# Reviewing a minibinder against a turtle C-type lectin-like protein

An exposed phenylalanine on a strand marks this site on the C-type lectin-like protein from Testudinoidea. Beside it runs a helix bearing aromatic, hydrophobic and charged side chains. Every structure and binding verdict here came from computation, and none from experiment.

Target sequence: MEPVTYFSLCLLGCLICSHSLAAPPLSAGAQAVACPTGWFSFHDTCYRFFYQEKNWMEAEAHCQHQRHGAHLISIQSPGENKMLAHYIKEYHKKNRAVWIGLSDPTEDQGWRWTDNSMLSFTAWEKGQPNNLKANEHCAGSSPDSGFQKWHDYPCEERFSFICKHKP

Starting 70-residue minibinder: MAPSIVAQLFRLAEQGLSKEERRRALGLSPEEIYRLLKRRFPNDPEAIEVLLEFVMSEEEAKELMRRMSQ

Co-folded model of the target and the binder:
């Protein structure tokens, strides 16, 4: 029994069309990355703010349940950081910290992005992370900095958050 | 109160519109958008560039900023 011989696409009306459709697409023009409704696209990545305040672990789980491969945001460049600061401040008008996907899961200052992106760009505010009372192992964008700088916070704090998904 | 140019850019970006469609929905020329952003961020060209990229390519944003600075 050969799987190749079982094809519903071999209905007489579709055989030649299937062969023609196998020809390379003529248009390879740049297309905007399609993000789900309520997500916005920037540099081929989708982002969404969630105003319902959650602790860091709940926020990360929420992002993962939105789409496969979604996580709390990783911030990889100064431009991305500025864009997100304006998104939080100007569009959502927040005045509390906002969770980002940076955490110290081994509690030894080994900070890492939950989406496993390389930690090369940082925007810690001066004197941060300070691990206040040895109990601050998650990071958020600070309202006092206009959301352009990061602080560490207790992971049990409840903040709004942003999810990121690269389709 | 009329929404700022920044808020309008994010609102349009959340509607699944292409960059071209967002610009058309604003009803503004690229130069008009630049001038609004420059007024908002007079000393922050990186903010202007990154926000222009909601309605044009990175290359187009850099060229517009170069042209508008002459």
């Amino acid at each position: 029994m050969e799987p190749v011989t079982y094809f519903s696409l071999c209905l007489l009306g579709c055989l030649i069309c299937s062969h023609s459709l196998a020809a390379p697409p003529l248009s390879a023009g740049a297309q905007a990355v399609a993000c789900p409704t309520g997500w916005f696209s920037f540099h081929d990545t989708c982002y969404r703010f969630f105003y319902q305040e959650k602790n860091w672990m709940e926020a990360e789980a929420h992002c993962q349940h939105q789409r496969h491969g979604a996580h709390l945001i990783s911030i990889q460049s100064p431009g991305e950081n500025k864009m997100l600061a304006h998104y939080i401040k100007e569009y959502h008008k927040k005045n509390r910290a906002v969770w980002i996907g940076l955490s110290d899961p081994t509690e030894d200052q080994g900070w890492r992005w939950t989406d496993n992106s390389m930690l090369s760009f940082t925007a810690w505010e001066k004197g941060q992370p300070n691990n206040l009372k040895a109990n601050e192992h998650c990071a958020g964008s600070s309202p006092d900095s206009g959301f352009q700088k990061w602080h560490d916070y207790p992971c049990e704090e409840r903040f709004s958050f942003i999810c990121k998904h690269k389709p | 109160m009329a929404p700022s140019i920044v808020a309008q850019l994010f609102r349009l970006a959340e509607q699944g519109l292409s960059k071209e469609e967002r610009r058309r929905a604003l009803g503004l020329s690229p130069e008009e958008i630049y001038r609004l952003l420059k007024r908002r961020f007079p000393n922050d060209p990186e903010a202007i560039e990154v926000l222009l990229e909601f309605v044009m390519s990175e290359e187009e944003a850099k060229e517009l900023m170069r042209r508008m600075s002459q």

In the starting model, binder F10 on helix 1 nestled among that phenylalanine, F40, and target M83, H86, Y87 and Y91. From helix 4, binder V50 and F54 covered target F42 and M83. Binder R40 and D44 formed salt bridges with target E90 and K82, respectively. This design was the first lead, and each round modified the current lead.

## Round 1: R11K/A13K/E46R

There was reason to expect that R11K/A13K/E46R made binding far weaker. Binder R11 and A13 on helix 1 had rested against target Y91 and F40, and E46 on helix 4 against target K82. The variant could not be placed reliably, so its contacts were unknown and no single change could be blamed. The starting design stayed.

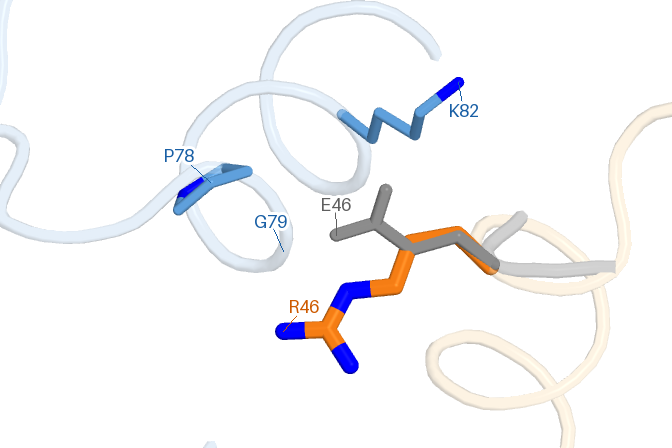
E46R overlaid on the earlier pose near target P78, G79 and K82, with the old side chain gray, the new one orange and target residues blue. Only one of the repeated predictions is pictured each time, with dashes for its possible hydrogen bonds; the discussion ignores those that don't recur across predictions.

## Round 2: A2G

The A2G mutant was predicted to bind about as avidly as the current lead. This loop position made no lasting target contact with or without its methyl group, and alanine was retained.

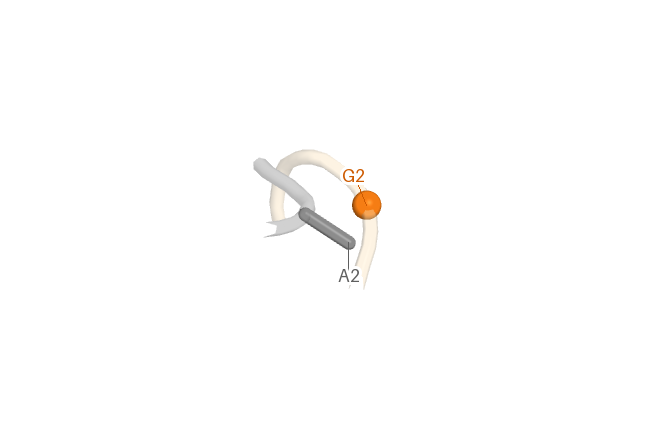
A2G, with no target residue near enough to draw.

## Round 3: R22W/R40L/L51I

For the R22W/R40L/L51I variant, predicted binding deteriorated sharply. Binder R22 on helix 2 had grazed target S41, R40 on helix 3 had paired with target E90, and L51 on helix 4 had brushed target H86. No dependable pose emerged. Leucine cannot form a salt bridge, but its effect was inseparable from the other changes, and all were dropped.

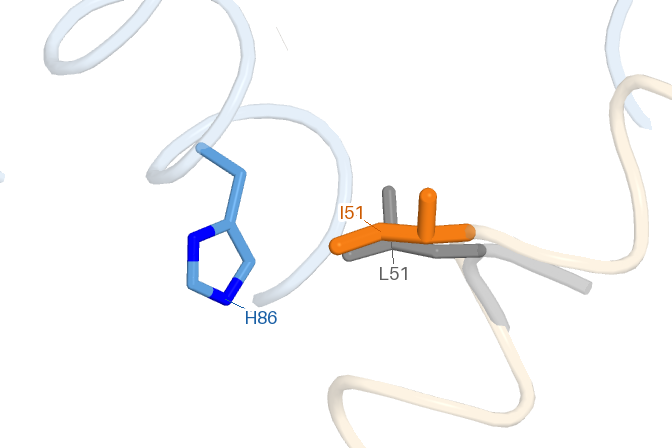
L51I beside target H86.

## Round 4: S4K

In terms of modelled binding, S4K left the binder on par with the current lead. Neither serine nor the longer, positive lysine engaged the target steadily from this loop, and the change was not kept.

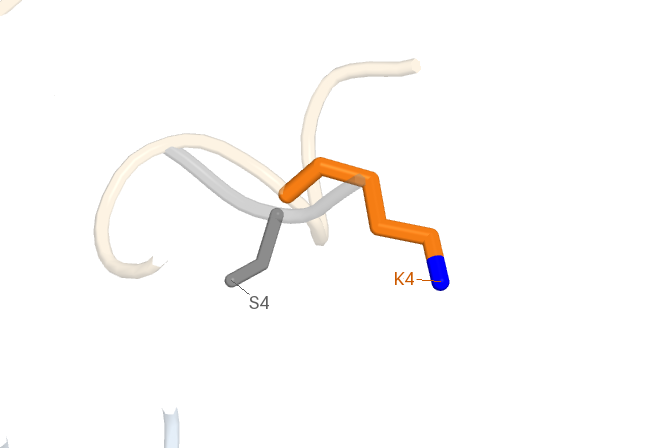
S4K, with the old binder overlaid on the new pose and no target residue in drawing range.

## Round 5: E21Q

There was reason to expect that E21Q made binding neither stronger nor weaker. Both residues on helix 2 lacked a stable target partner, suggesting that this charge mattered little. Glutamate remained.

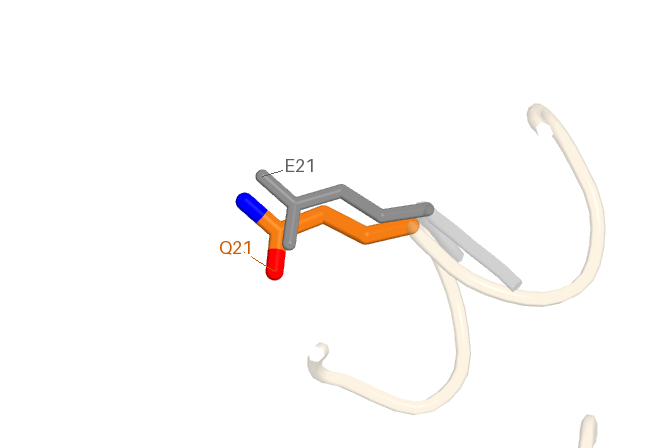
E21Q, too far from the target for any of its residues to appear.

## Round 6: F10W/A47Y/L51H

The F10W/A47Y/L51H mutant was predicted to bind far less avidly than the current lead. Binder F10 had occupied the target's aromatic cluster, while A47 and L51 on helix 4 lay against target K82 and, lightly, H86. The variant had no trustworthy pose and was discarded. Crowding by the new rings was plausible, although none was tested alone.

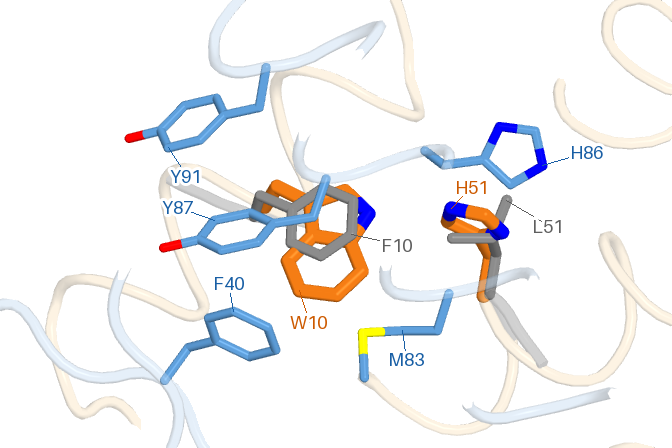
F10W and L51H overlaid on the earlier pose, with target F40, M83, H86, Y87 and Y91.

## Round 7: E46Y

For the E46Y variant, computed binding deteriorated. On helix 4, glutamate had leaned on target K82. Tyrosine kept that contact, reached target P78 and G79, and hydrogen-bonded to the G79 backbone. Helix 1 also gained contacts with target E90 and S41, but binder E14 lost its packing and hydrogen bond with target Y91. Removing a negative charge near K82 may have outweighed the gains. E46 stayed.

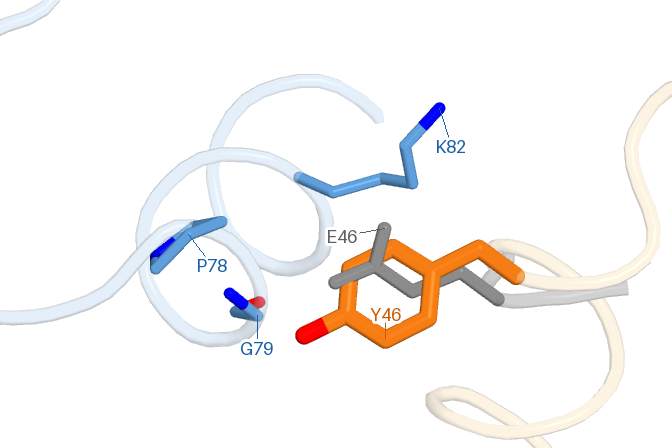
E46Y with target P78, G79 and K82.

## Round 8: E58P

In terms of predicted binding, E58P made the binder superior to the current lead. Glutamate on helix 5 had no persistent target contact, and proline only skimmed target H43. So faint a contact hardly explained the gain, though proline might have stiffened the local backbone. E58P was carried forward.

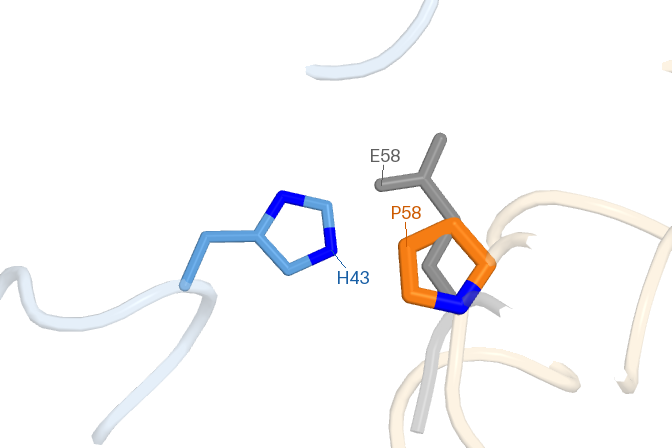
E58P near target H43.

## Round 9: R22H

There was reason to expect that R22H made binding weaker. Arginine on helix 2 had just reached target S41, whereas histidine held no steady contact, and binder V6 also slipped off target E90. Arginine's length or charge may have helped at this edge, and it was retained.

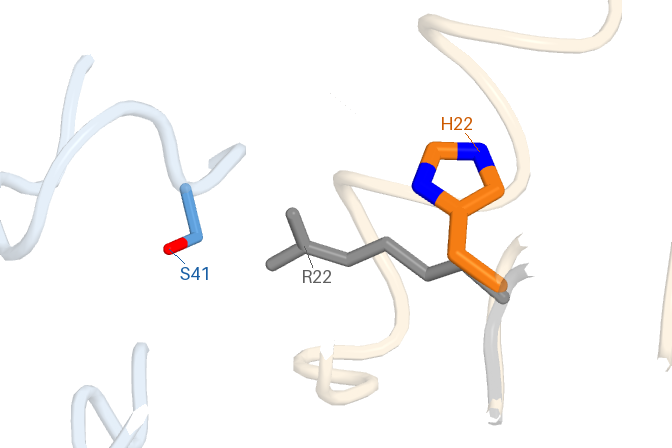
R22H near target S41.

## Round 10: A47S

The A47S mutant was expected to bind more avidly than the current lead. Alanine on helix 4 had sat against target K82 and H86. Serine gave up K82 but stayed against H86 and hydrogen-bonded to it. The hydroxyl probably supplied a polar partner for the histidine ring while adding little bulk. A47S joined E58P in the lead.

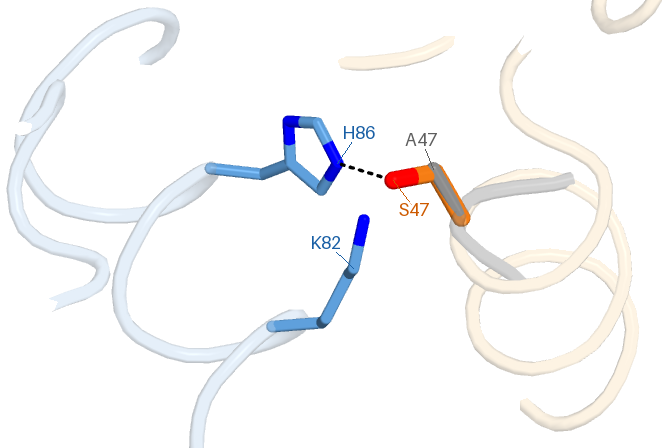
A47S with target K82 and H86.

## Round 11: A13L

For the A13L variant, modelled binding deteriorated greatly. Leucine on helix 1 still touched target F40 but lacked alanine's backbone hydrogen bond to target S41. Binder R22 also lost its bond to the S41 backbone, and binder E53 and F54 came away from target F42 and F40, although E14 gained a hydrogen bond to target Y87. The larger side chain may have wedged the binder off the strand. Alanine stayed.

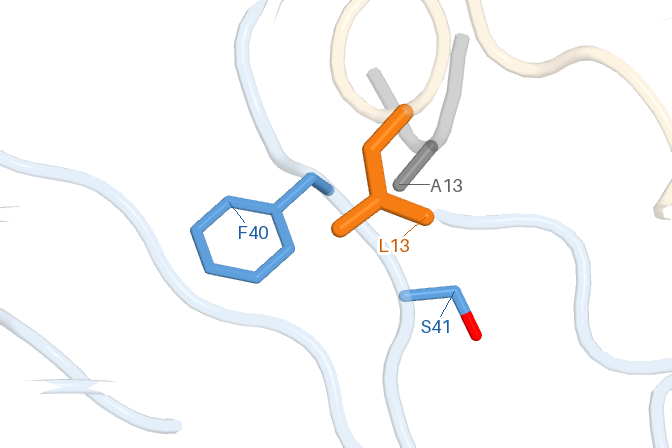
A13L beside target F40 and S41.

## Round 12: P30L

In terms of computed binding, P30L put the binder level with the current lead, and it was not adopted. Neither residue on helix 3 engaged the target. Elsewhere, binder R11 and E14 gained contacts with target Y91 and Y87, while A13 and R22 lost their hydrogen bonds to target S41, among other shifts. Losing those bonds was therefore unlikely to explain A13L by itself.

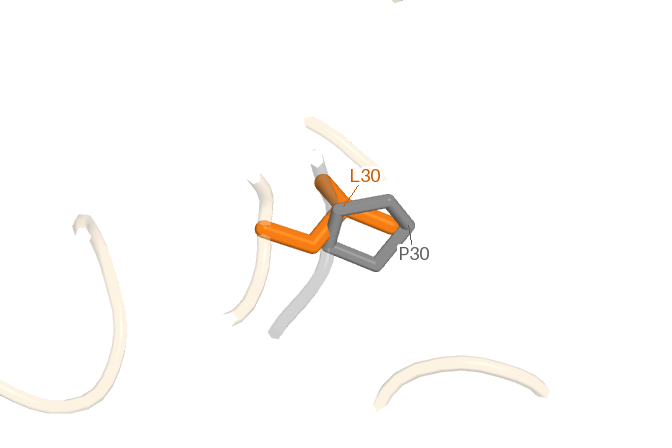
P30L, with no target residue close enough to show.

## Round 13: E14L

There was reason to expect that E14L left binding strength about the same. Glutamate on helix 1 had contacted target F40 and Y91, hydrogen-bonding to the latter, while leucine lay against target W39 and F40. Binder A13 lost its backbone bond to target S41, and binder R40 its salt bridge to target E90. New hydrophobic packing perhaps offset these losses. The lead kept E14.

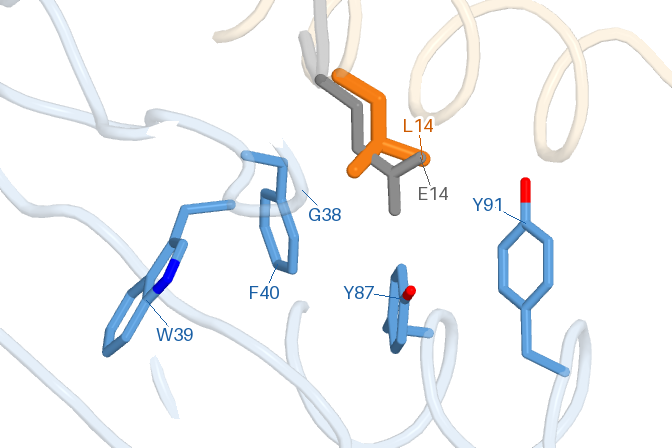
E14L among target G38, W39, F40, Y87 and Y91.

## Round 14: V6Y

The V6Y mutant was predicted to bind much less avidly than the current lead. Valine on helix 1 had rested on target E90, and tyrosine preserved that contact while adding a hydrogen bond to it. The contacts did not explain the drop, though the ring may have been too bulky. V6 was retained.

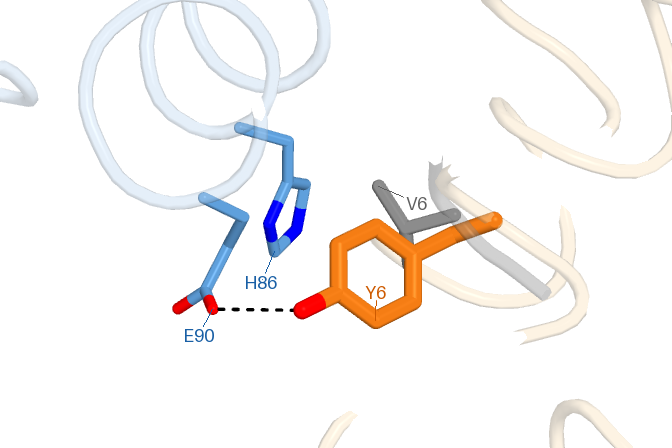
V6Y with target H86 and E90.

## Round 15: S47I

For the S47I variant, expected binding declined. Isoleucine on helix 4 touched target K82 and H86 but could not reproduce serine's hydrogen bond to H86. Binder E46 gained a salt bridge to K82, while binder E14 and L51 lost packing against target Y91 and H86. Together with A47S, this suggested a preference for a small polar residue, and serine stayed.

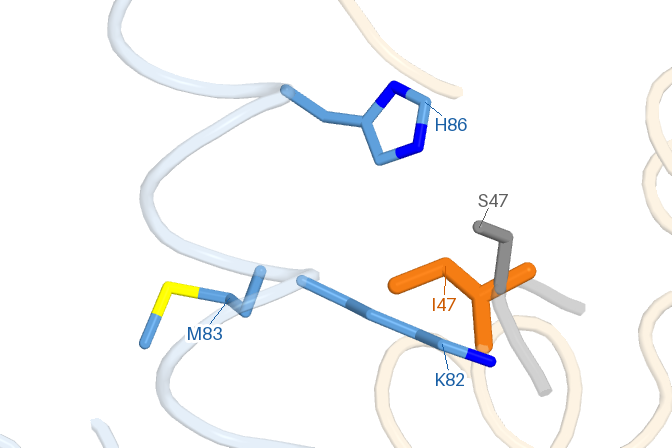
S47I with target K82, M83 and H86.

## Round 16: A7R/Q8E/A25V

In terms of predicted binding, A7R/Q8E/A25V made the binder superior to the current lead. On helix 1, A7 had touched target Y91. Arginine kept that contact and added packing, a salt bridge and a hydrogen bond to the backbone at target E90, despite approaching the like-charged target K93. Binder positions 8 and 25, on helices 1 and 2, made no steady contact before or after. Binder E14 let go of target Y91, and R22 lost its bond to the target S41 backbone. R7 was a plausible contributor but was never isolated, and all three changes were kept.

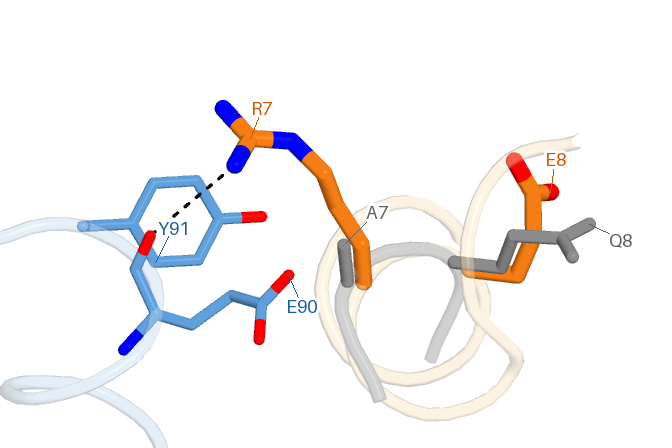
A7R and Q8E with target E90 and Y91.

## The resulting design: A7R/Q8E/A25V/A47S/E58P

The best design overall was predicted to bind far better than the start, with a confidently modelled interface.

Final sequence: MAPSIVRELFRLAEQGLSKEERRRVLGLSPEEIYRLLKRRFPNDPESIEVLLEFVMSPEEAKELMRRMSQ

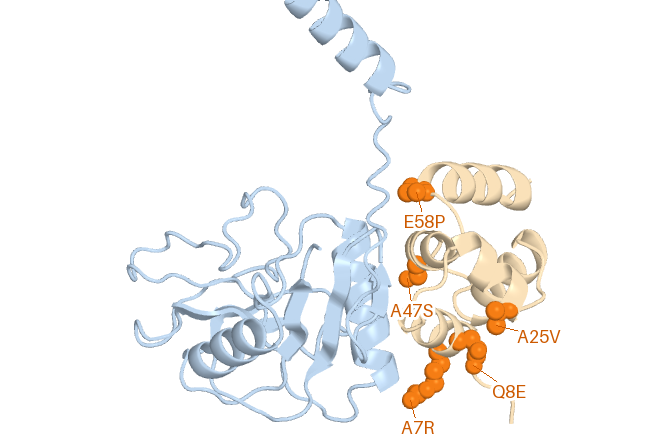
The final complex, with the target pale blue, the binder pale orange and side chains that differ from the start as orange spheres.

## What this target wants from a binder

The favored models shared a hydrophobic core: binder F10 among target F40, M83, H86, Y87 and Y91, with binder V50 and F54 over target F42. Support for this core was structural, since none of these binder residues was changed alone.

Around it, the predictions favored a small residue at binder 13 against target F40, compact valine at 6, and a small hydrogen-bonding side chain at 47 facing target H86. The best model placed positive binder R7 and R40 by target E90, and acidic D44 and E46 by target K82. Proline at binder 58 and arginine at 22 were also preferred, for less clear reasons.

The predictions argued against leucine at binder 13, isoleucine at 47, histidine at 22 and tyrosine at 6 or 46, and were indifferent to the single changes at 2, 4, 21 and 30. Overall, they favored a close fit with matched polar partners over added bulk, even when the bulkier residue made new contacts.